# Exploring a nanobody interface with an ABM domain-containing protein

The target is an ABM domain-containing protein from Rhodobacterales: MTQQVAETVTFTLNAGVTPEQFITLSQASEGFVRSNPGFVFRRLSCGSDGSWTDTVIWKDMQTALEVADSFGKQDFAPALMAAIAPDSVSIRHETILWTLAPN

The starting nanobody, numbered sequentially along its chain, is: QVQLVETGGGLVQPGGSLRLSCTASGFTFKRSSMYWVRQAPGKGLEWLSGIGSDGDDASYARSVKGRFTISRDNAKNTLYLQMNSLQPDDTAVYFCVKLSSPDPSGRMGFYWGQGTQVTVSS

In silico complex, binder last:
Amino acid sequence: MTQQVAETVTFTLNAGVTPEQFITLSQASEGFVRSNPGFVFRRLSCGSDGSWTDTVIWKDMQTALEVADSFGKQDFAPALMAAIAPDSVSIRHETILWTLAPN
Amino acid sequence: QVQLVETGGGLVQPGGSLRLSCTASGFTFKRSSMYWVRQAPGKGLEWLSGIGSDGDDASYARSVKGRFTISRDNAKNTLYLQMNSLQPDDTAVYFCVKLSSPDPSGRMGFYWGQGTQVTVSS
Repeated sequence: MTQQVAETVTFTLNAGVTPEQFITLSQASEGFVRSNPGFVFRRLSCGSDGSWTDTVIWKDMQTALEVADSFGKQDFAPALMAAIAPDSVSIRHETILWTLAPN
Repeated sequence: QVQLVETGGGLVQPGGSLRLSCTASGFTFKRSSMYWVRQAPGKGLEWLSGIGSDGDDASYARSVKGRFTISRDNAKNTLYLQMNSLQPDDTAVYFCVKLSSPDPSGRMGFYWGQGTQVTVSS
């Protein structure tokens, strides 16, 4: 059985980029993510220390890796990546073994 | 070992053109997304362009769209940046960047080349 995958991206923002500006930049990717038939769920969060986490759940590992490969050719990517401190990015793909959601 | 080596930089007059090359080794080039990034004197990094592994589609920052063209030759393991209508503001160190394949823990990141200097001046 194909298991879902959590893609977790952690990063910090370049100086002068506000949370509101970054959320707007991130929302430009909505169509790209939403239109993929393997898309399951996404959330974007920020800790009080200024560390951001963008999590996307994909139906399987192949989908997650194909999306990562195609990200760089999207028109929204340069502006989004320019907002992120380049040495701060960490990307992980983890198999989801259990989930709980409300009724 | 991943190696990314940029060449083709140099001094050029305003309005001129340059073609940068990035020769890649130590990984399966044809399966990797590739990027060009620059750093102008006293400024932060600017992500200029990205290209997927198949080479058919690319993205560009507004500052270079219409003037710069990213391309790749997977048979030669080489990434290119054609830069036209160069202006003094394009003076920078230009870096070739790749997104890594996941390691055994599932972690990915970016590898950077050493950079090549482009100077646009009279």

All structures and binding outcomes here are computed, not measured.

## 1. Candidate R31K/S53G

The binder's R31, in CDR1, grazes the target's D69, while S53, in CDR2, hydrogen-bonds to that same aspartate. What does R31K/S53G do?

It is predicted to impair binding severely, so the starting design remains the reference, the best design so far. No reliable bound pose emerges. Glycine has no hydroxyl to offer D69, which is a plausible cause, but the two substitutions cannot be separated.

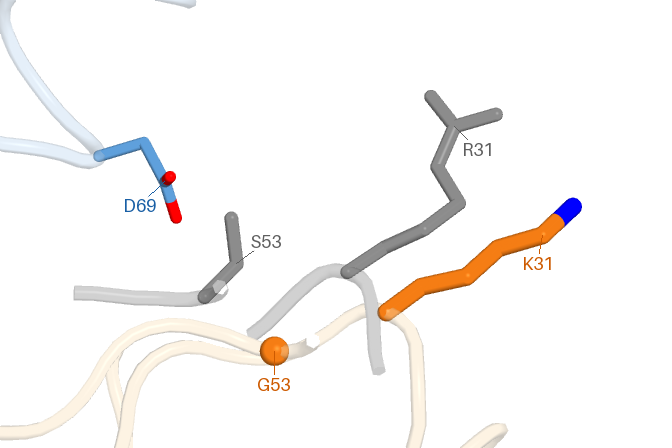
R31K/S53G beside target D69, with old side chains in gray, new ones in orange and target residues in blue. The close-ups each come from a single predicted structure, whose polar contacts are dashed; the text follows the consensus of the predictions, so the two can differ.

## 2. Candidate S59T

In CDR2, S59 hydrogen-bonds to the backbone of target G72 and Q74 and rests against K73 and Q74. How does S59T, which keeps the hydroxyl and adds a methyl group, compare?

It ranks far worse than the reference, and its placement on the target is uncertain. A serine this close to the target's backbone may have no room for a branch.

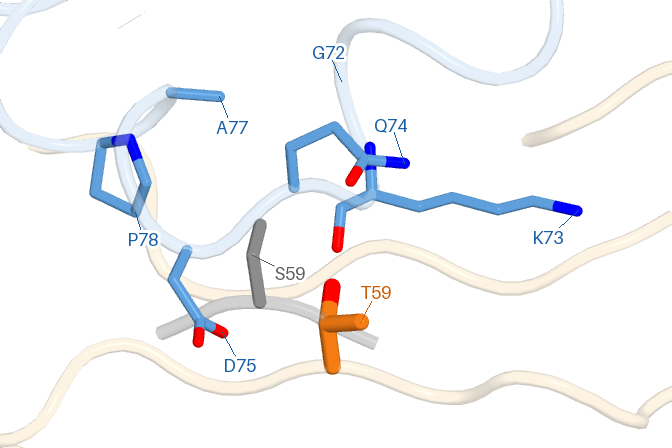
S59T among target G72, K73, Q74, D75, A77 and P78.

## 3. Candidate G52F

The binder's G52, also in CDR2, makes only glancing contact with target D69 and K73. What happens when G52F puts an aromatic ring there?

Predicted binding is greatly reduced, with no dependable complex to inspect. The ring may crowd the target or displace the neighboring binder residue S53.

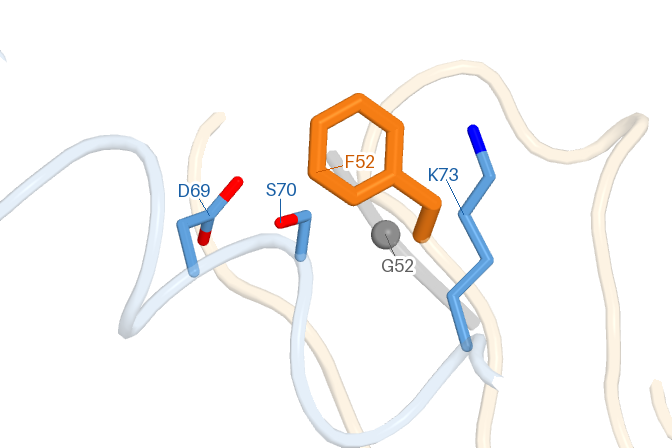
G52F near target D69, S70 and K73.

## 4. Candidate Y35R

Y35 in CDR1 lies against the target's G72 and M81. How does Y35R, exchanging the ring for a long, charged side chain, fare?

This candidate is expected to be a much weaker binder, and it has no well-defined pose. Glycine and methionine offer an uncharged surface that probably suits a flat ring better than an arginine, whose charge is costly to bury.

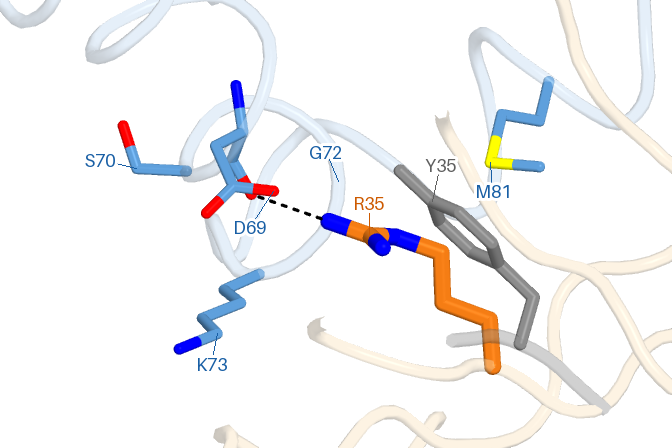
Y35R with target D69, S70, G72, K73 and M81.

## 5. Candidate G106D

In CDR3, G106 forms a backbone-to-backbone hydrogen bond with target H93. Does it matter if G106D adds an acidic side chain?

It does: the candidate is far inferior by the score, and its binding geometry is unresolved. Glycine can adopt backbone angles that other residues resist, and the loop may need that freedom to reach H93.

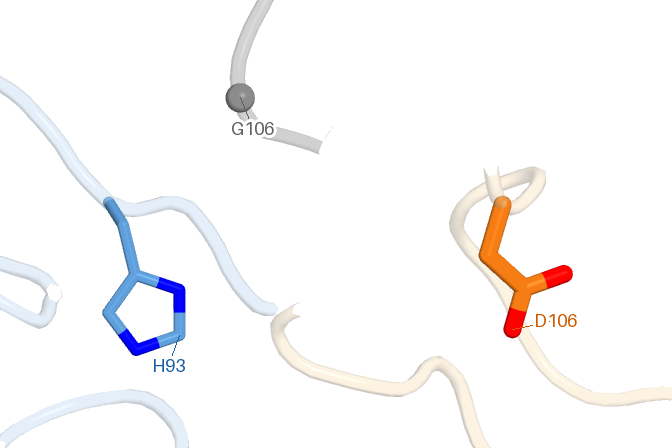
G106D laid onto the reference pose, beside target H93.

## 6. Candidate G52S

G52S adds a small polar side chain where the binder's glycine brushes target D69 and K73. What is the effect?

The candidate ranks far worse and cannot be placed on the target with confidence. Since serine fares badly as well as phenylalanine, the position may lack room for any side chain, or may depend on glycine's backbone shape.

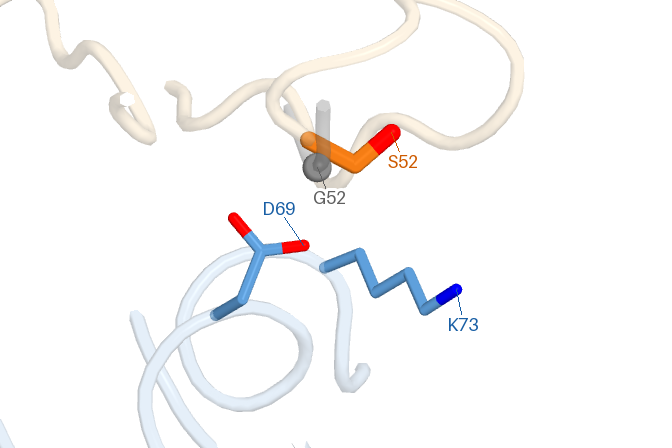
G52S near target D69 and K73.

## 7. Candidate G52L

G52L brings a flexible, nonpolar side chain to the same light contact with target D69 and K73. How does this chemistry compare with glycine?

Predicted binding is again sharply reduced, without a trustworthy pose. Aromatic, polar and aliphatic replacements all lose heavily, which suggests that glycine itself is what matters.

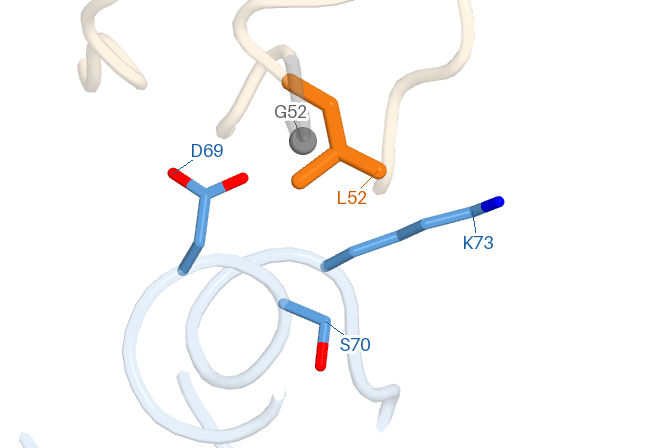
G52L alongside target D69, S70 and K73.

## 8. Candidate I51F/M108I

I51 in CDR2 has no persistent contact with the target. M108 in CDR3 presses against target I91, and their backbones share a hydrogen bond. What comes of I51F/M108I, which keeps both positions hydrophobic?

The pair is predicted to impair binding greatly, and no convincing complex results. Isoleucine's branch might disturb the backbone pairing, or phenylalanine might distort the support beneath CDR2. Either could be responsible.

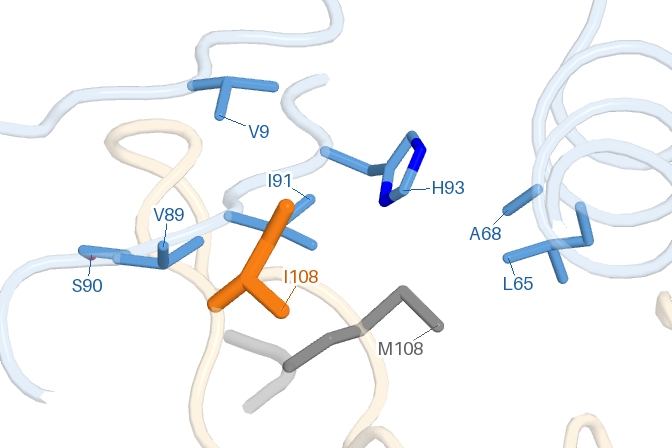
M108I laid onto the reference pose, among target V9, L65, A68, V89, S90, I91 and H93.

## 9. Candidate D57Y/R107F

The binder's D57, in CDR2, leans on target K73, and its R107, in CDR3, leans on target R92. What if D57Y/R107F replaces both charges with rings?

The result is expected to be a far weaker binder. With the pose uncertain, contacts cannot explain the loss, and neither substitution can be blamed individually.

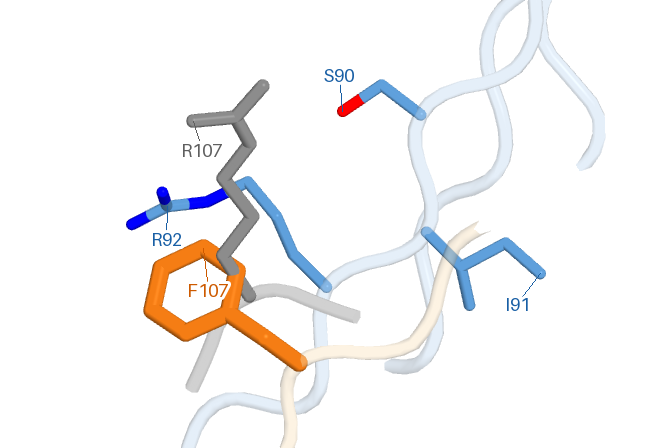
R107F beside target S90, I91 and R92.

## 10. Candidate M108G

The binder's M108 meets target I91 through both packing and a backbone hydrogen bond. What happens when M108G removes the side chain?

The candidate ranks worse, though less drastically than the earlier ones, and lacks a reliable pose. Glycine can still make backbone hydrogen bonds, so the loss probably reflects missing hydrophobic contact or a looser loop.

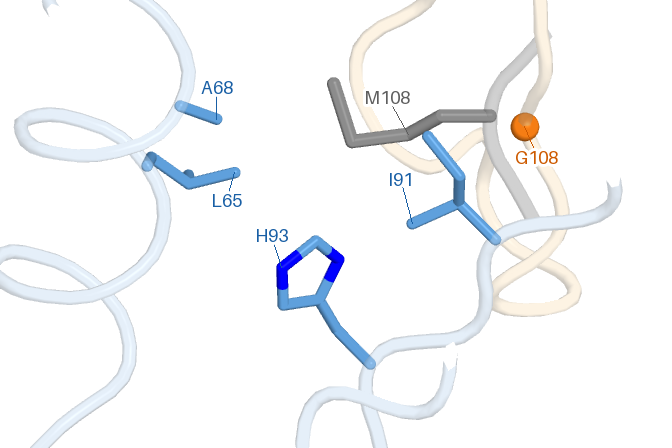
M108G with target L65, A68, I91 and H93.

## 11. Candidate S33G/R107Y

S33 in CDR1 hydrogen-bonds with target D69 through side-chain and backbone atoms, while the binder's R107 lies along target R92. Where does S33G/R107Y stand?

It is far inferior by the score, with no settled binding mode. Removing the serine hydroxyl could loosen the hold on D69, although this pair alone cannot show which substitution is costly.

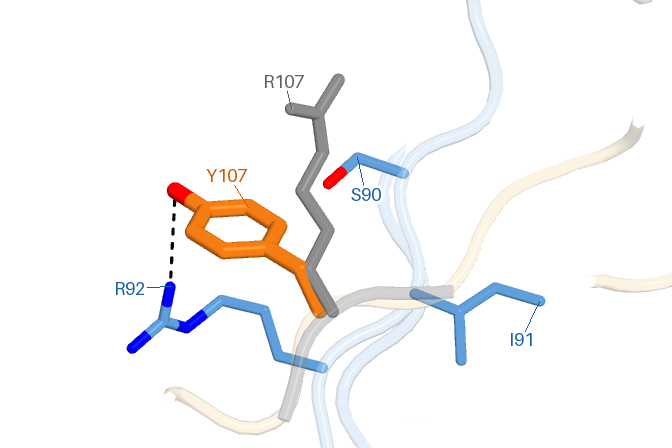
R107Y near target S90, I91 and R92.

## 12. Candidate G106T

G106T places a neutral, branched residue where the binder's backbone bonds to that of target H93. How does the interface respond?

Predicted binding is greatly reduced, and the pose is again doubtful. Threonine and aspartate both do poorly here, so limited space or backbone geometry is a likelier explanation than charge alone.

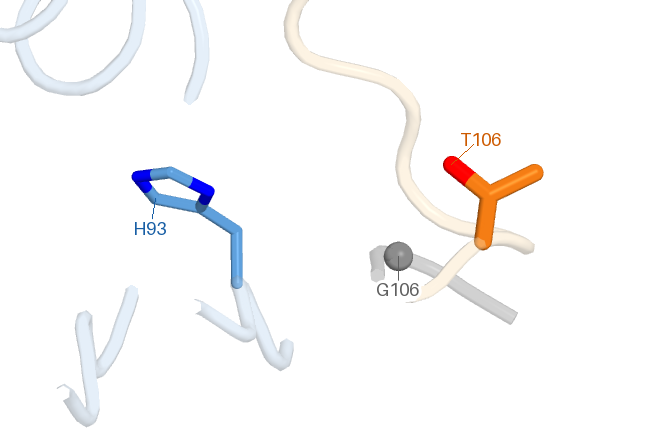
G106T laid onto the reference pose, next to target H93.

## 13. Candidate A58G/R107Y

A58 in CDR2 skims target K73 and D75, and the binder's R107 lies along target R92. Where does A58G/R107Y stand?

It ranks better and becomes the reference, carrying both substitutions forward. Y107 rests against R92 and also hydrogen-bonds to it, while G58 skims only K73. Elsewhere, the binder's D57 and L99 lose their packing against target K73 and A68, respectively.

Tyrosine plausibly relieves repulsion between two arginines, though A58G may contribute too. Because R107Y is tolerated here, S33G becomes the likelier cause of the loss in candidate 11.

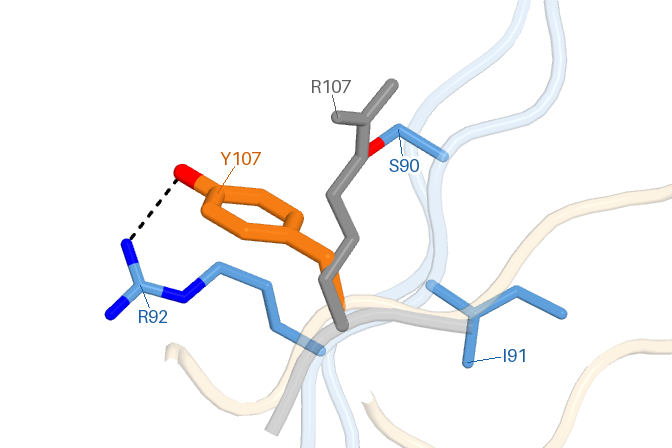
R107Y alongside target S90, I91 and R92.

## 14. Candidate S101G

S101 sits in CDR3 without any lasting contact with the target. Does S101G make a difference?

It is predicted to improve binding and joins the reference. G101 makes no lasting contact either, but the binder's M108 now packs against target A68. The benefit seems indirect, perhaps because glycine lets the loop settle closer to the target's helix.

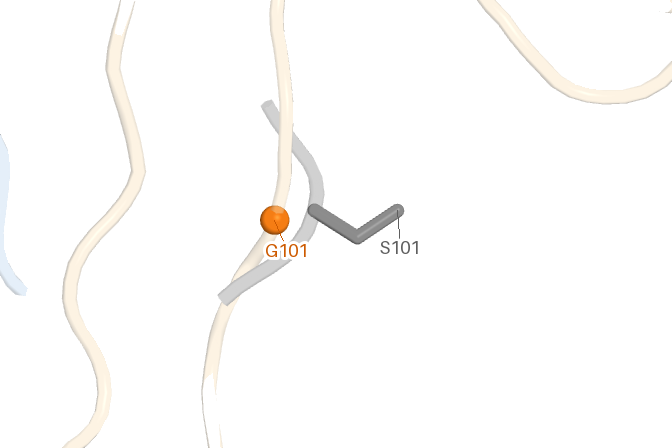
S101G, with no target residue close enough to be drawn.

## 15. Candidate D57G

In the current reference, D57 of CDR2 only grazes target K73. What follows when D57G removes the acidic side chain?

This candidate is expected to be a much stronger binder and takes over as the reference. G57 has no steady contact of its own, but the binder's S59 gains packing against target P78, and its M108 against target L65. The salt bridge from binder D54 to target K73 disappears.

Extra flexibility or less negative charge in CDR2 may let the nanobody seat itself more snugly, outweighing the lost salt bridge.

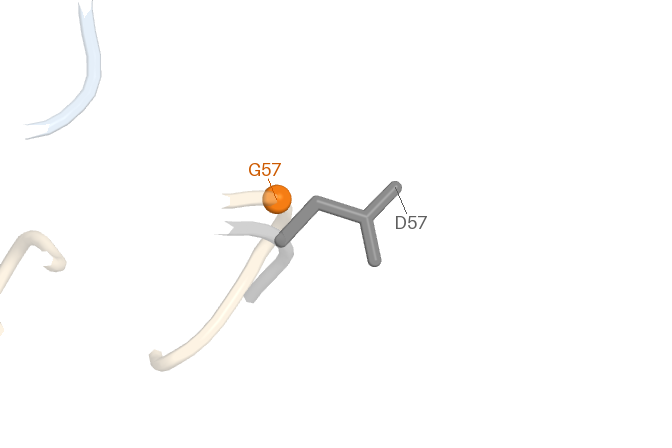
D57G, with no target residue near enough to appear.

## 16. Candidate G106E/Y107M

The binder's G106 pairs with the backbone of target H93, and its Y107 rests on target R92. What does G106E/Y107M do to this stretch of CDR3?

It is predicted to impair binding severely, so the reference stands. E106 has no stable contact, and M107 merely brushes target I91. The binder also loses the backbone hydrogen bond from S105 to target R92, along with the packing of L99 on target A68 and of M108 on target L65.

Gains elsewhere do not compensate: binder W47 reaches target P78 and A82, and binder D54 recovers its salt bridge to target K73. The loss of glycine 106 is a likely cause, given candidates 5 and 12, but Y107M may share the blame.

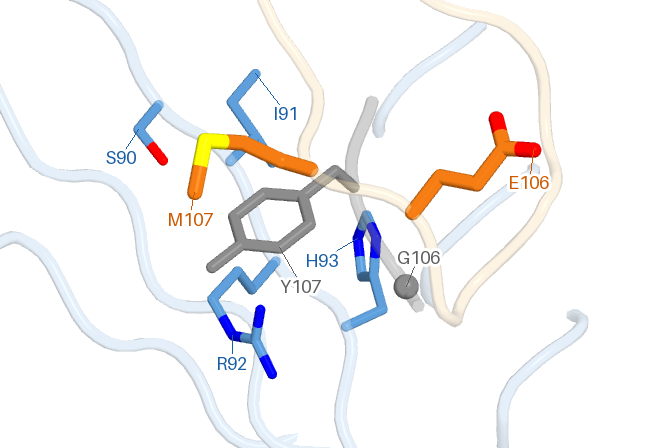
G106E/Y107M with target S90, I91, R92 and H93.

## What the target wants from a binder

The best design overall is candidate 15, which carries D57G/A58G/S101G/R107Y, ranks far better than the start and has a confidently predicted interface: QVQLVETGGGLVQPGGSLRLSCTASGFTFKRSSMYWVRQAPGKGLEWLSGIGSDGDGGSYARSVKGRFTISRDNAKNTLYLQMNSLQPDDTAVYFCVKLSGPDPSGYMGFYWGQGTQVTVSS

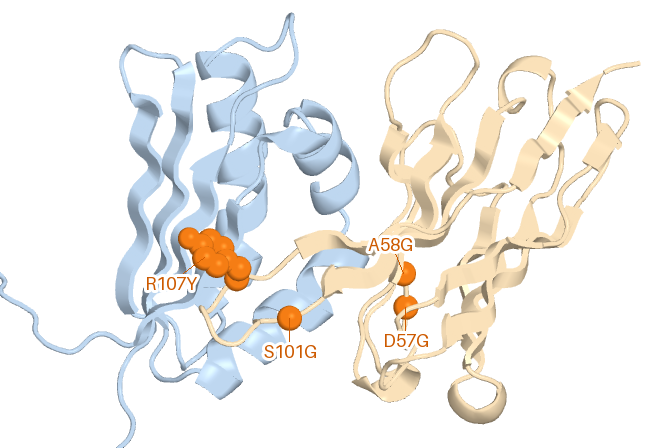
The whole final complex, with the target in pale blue, the binder in pale orange and the side chains that differ from the start as orange spheres.

Along the target's strand, the predictions favor a CDR3 that bonds through its backbone, with S105, G106 and M108 meeting target R92, H93 and I91, respectively. Binder position 106 does best as glycine. Position 108 suits a long hydrophobic side chain, as methionine reaches target L65, A68, I91 and H93. Tyrosine at 107 fits against target R92, although it is never tested alone.

Around target D69 and G72, the favored design uses small residues. The binder's S53 hydrogen-bonds to D69 and its S33 now packs against that aspartate, while its S59 bonds to the backbone of G72. Nonpolar contacts complete the interface: binder Y35, W47 and F110 gather on target M81, and binder L45, L99 and P102 meet target P86, A68 and L65, respectively.

The predictions also favor glycine at binder positions 57 and 101, where it seems to help other residues pack. They argue against adding side chains at 52 or 106, branching at 59, arginine at 35 and removal of the side chain at 108. Less certainly, since the evidence comes from paired substitutions, they favor keeping the serines at 33 and 53.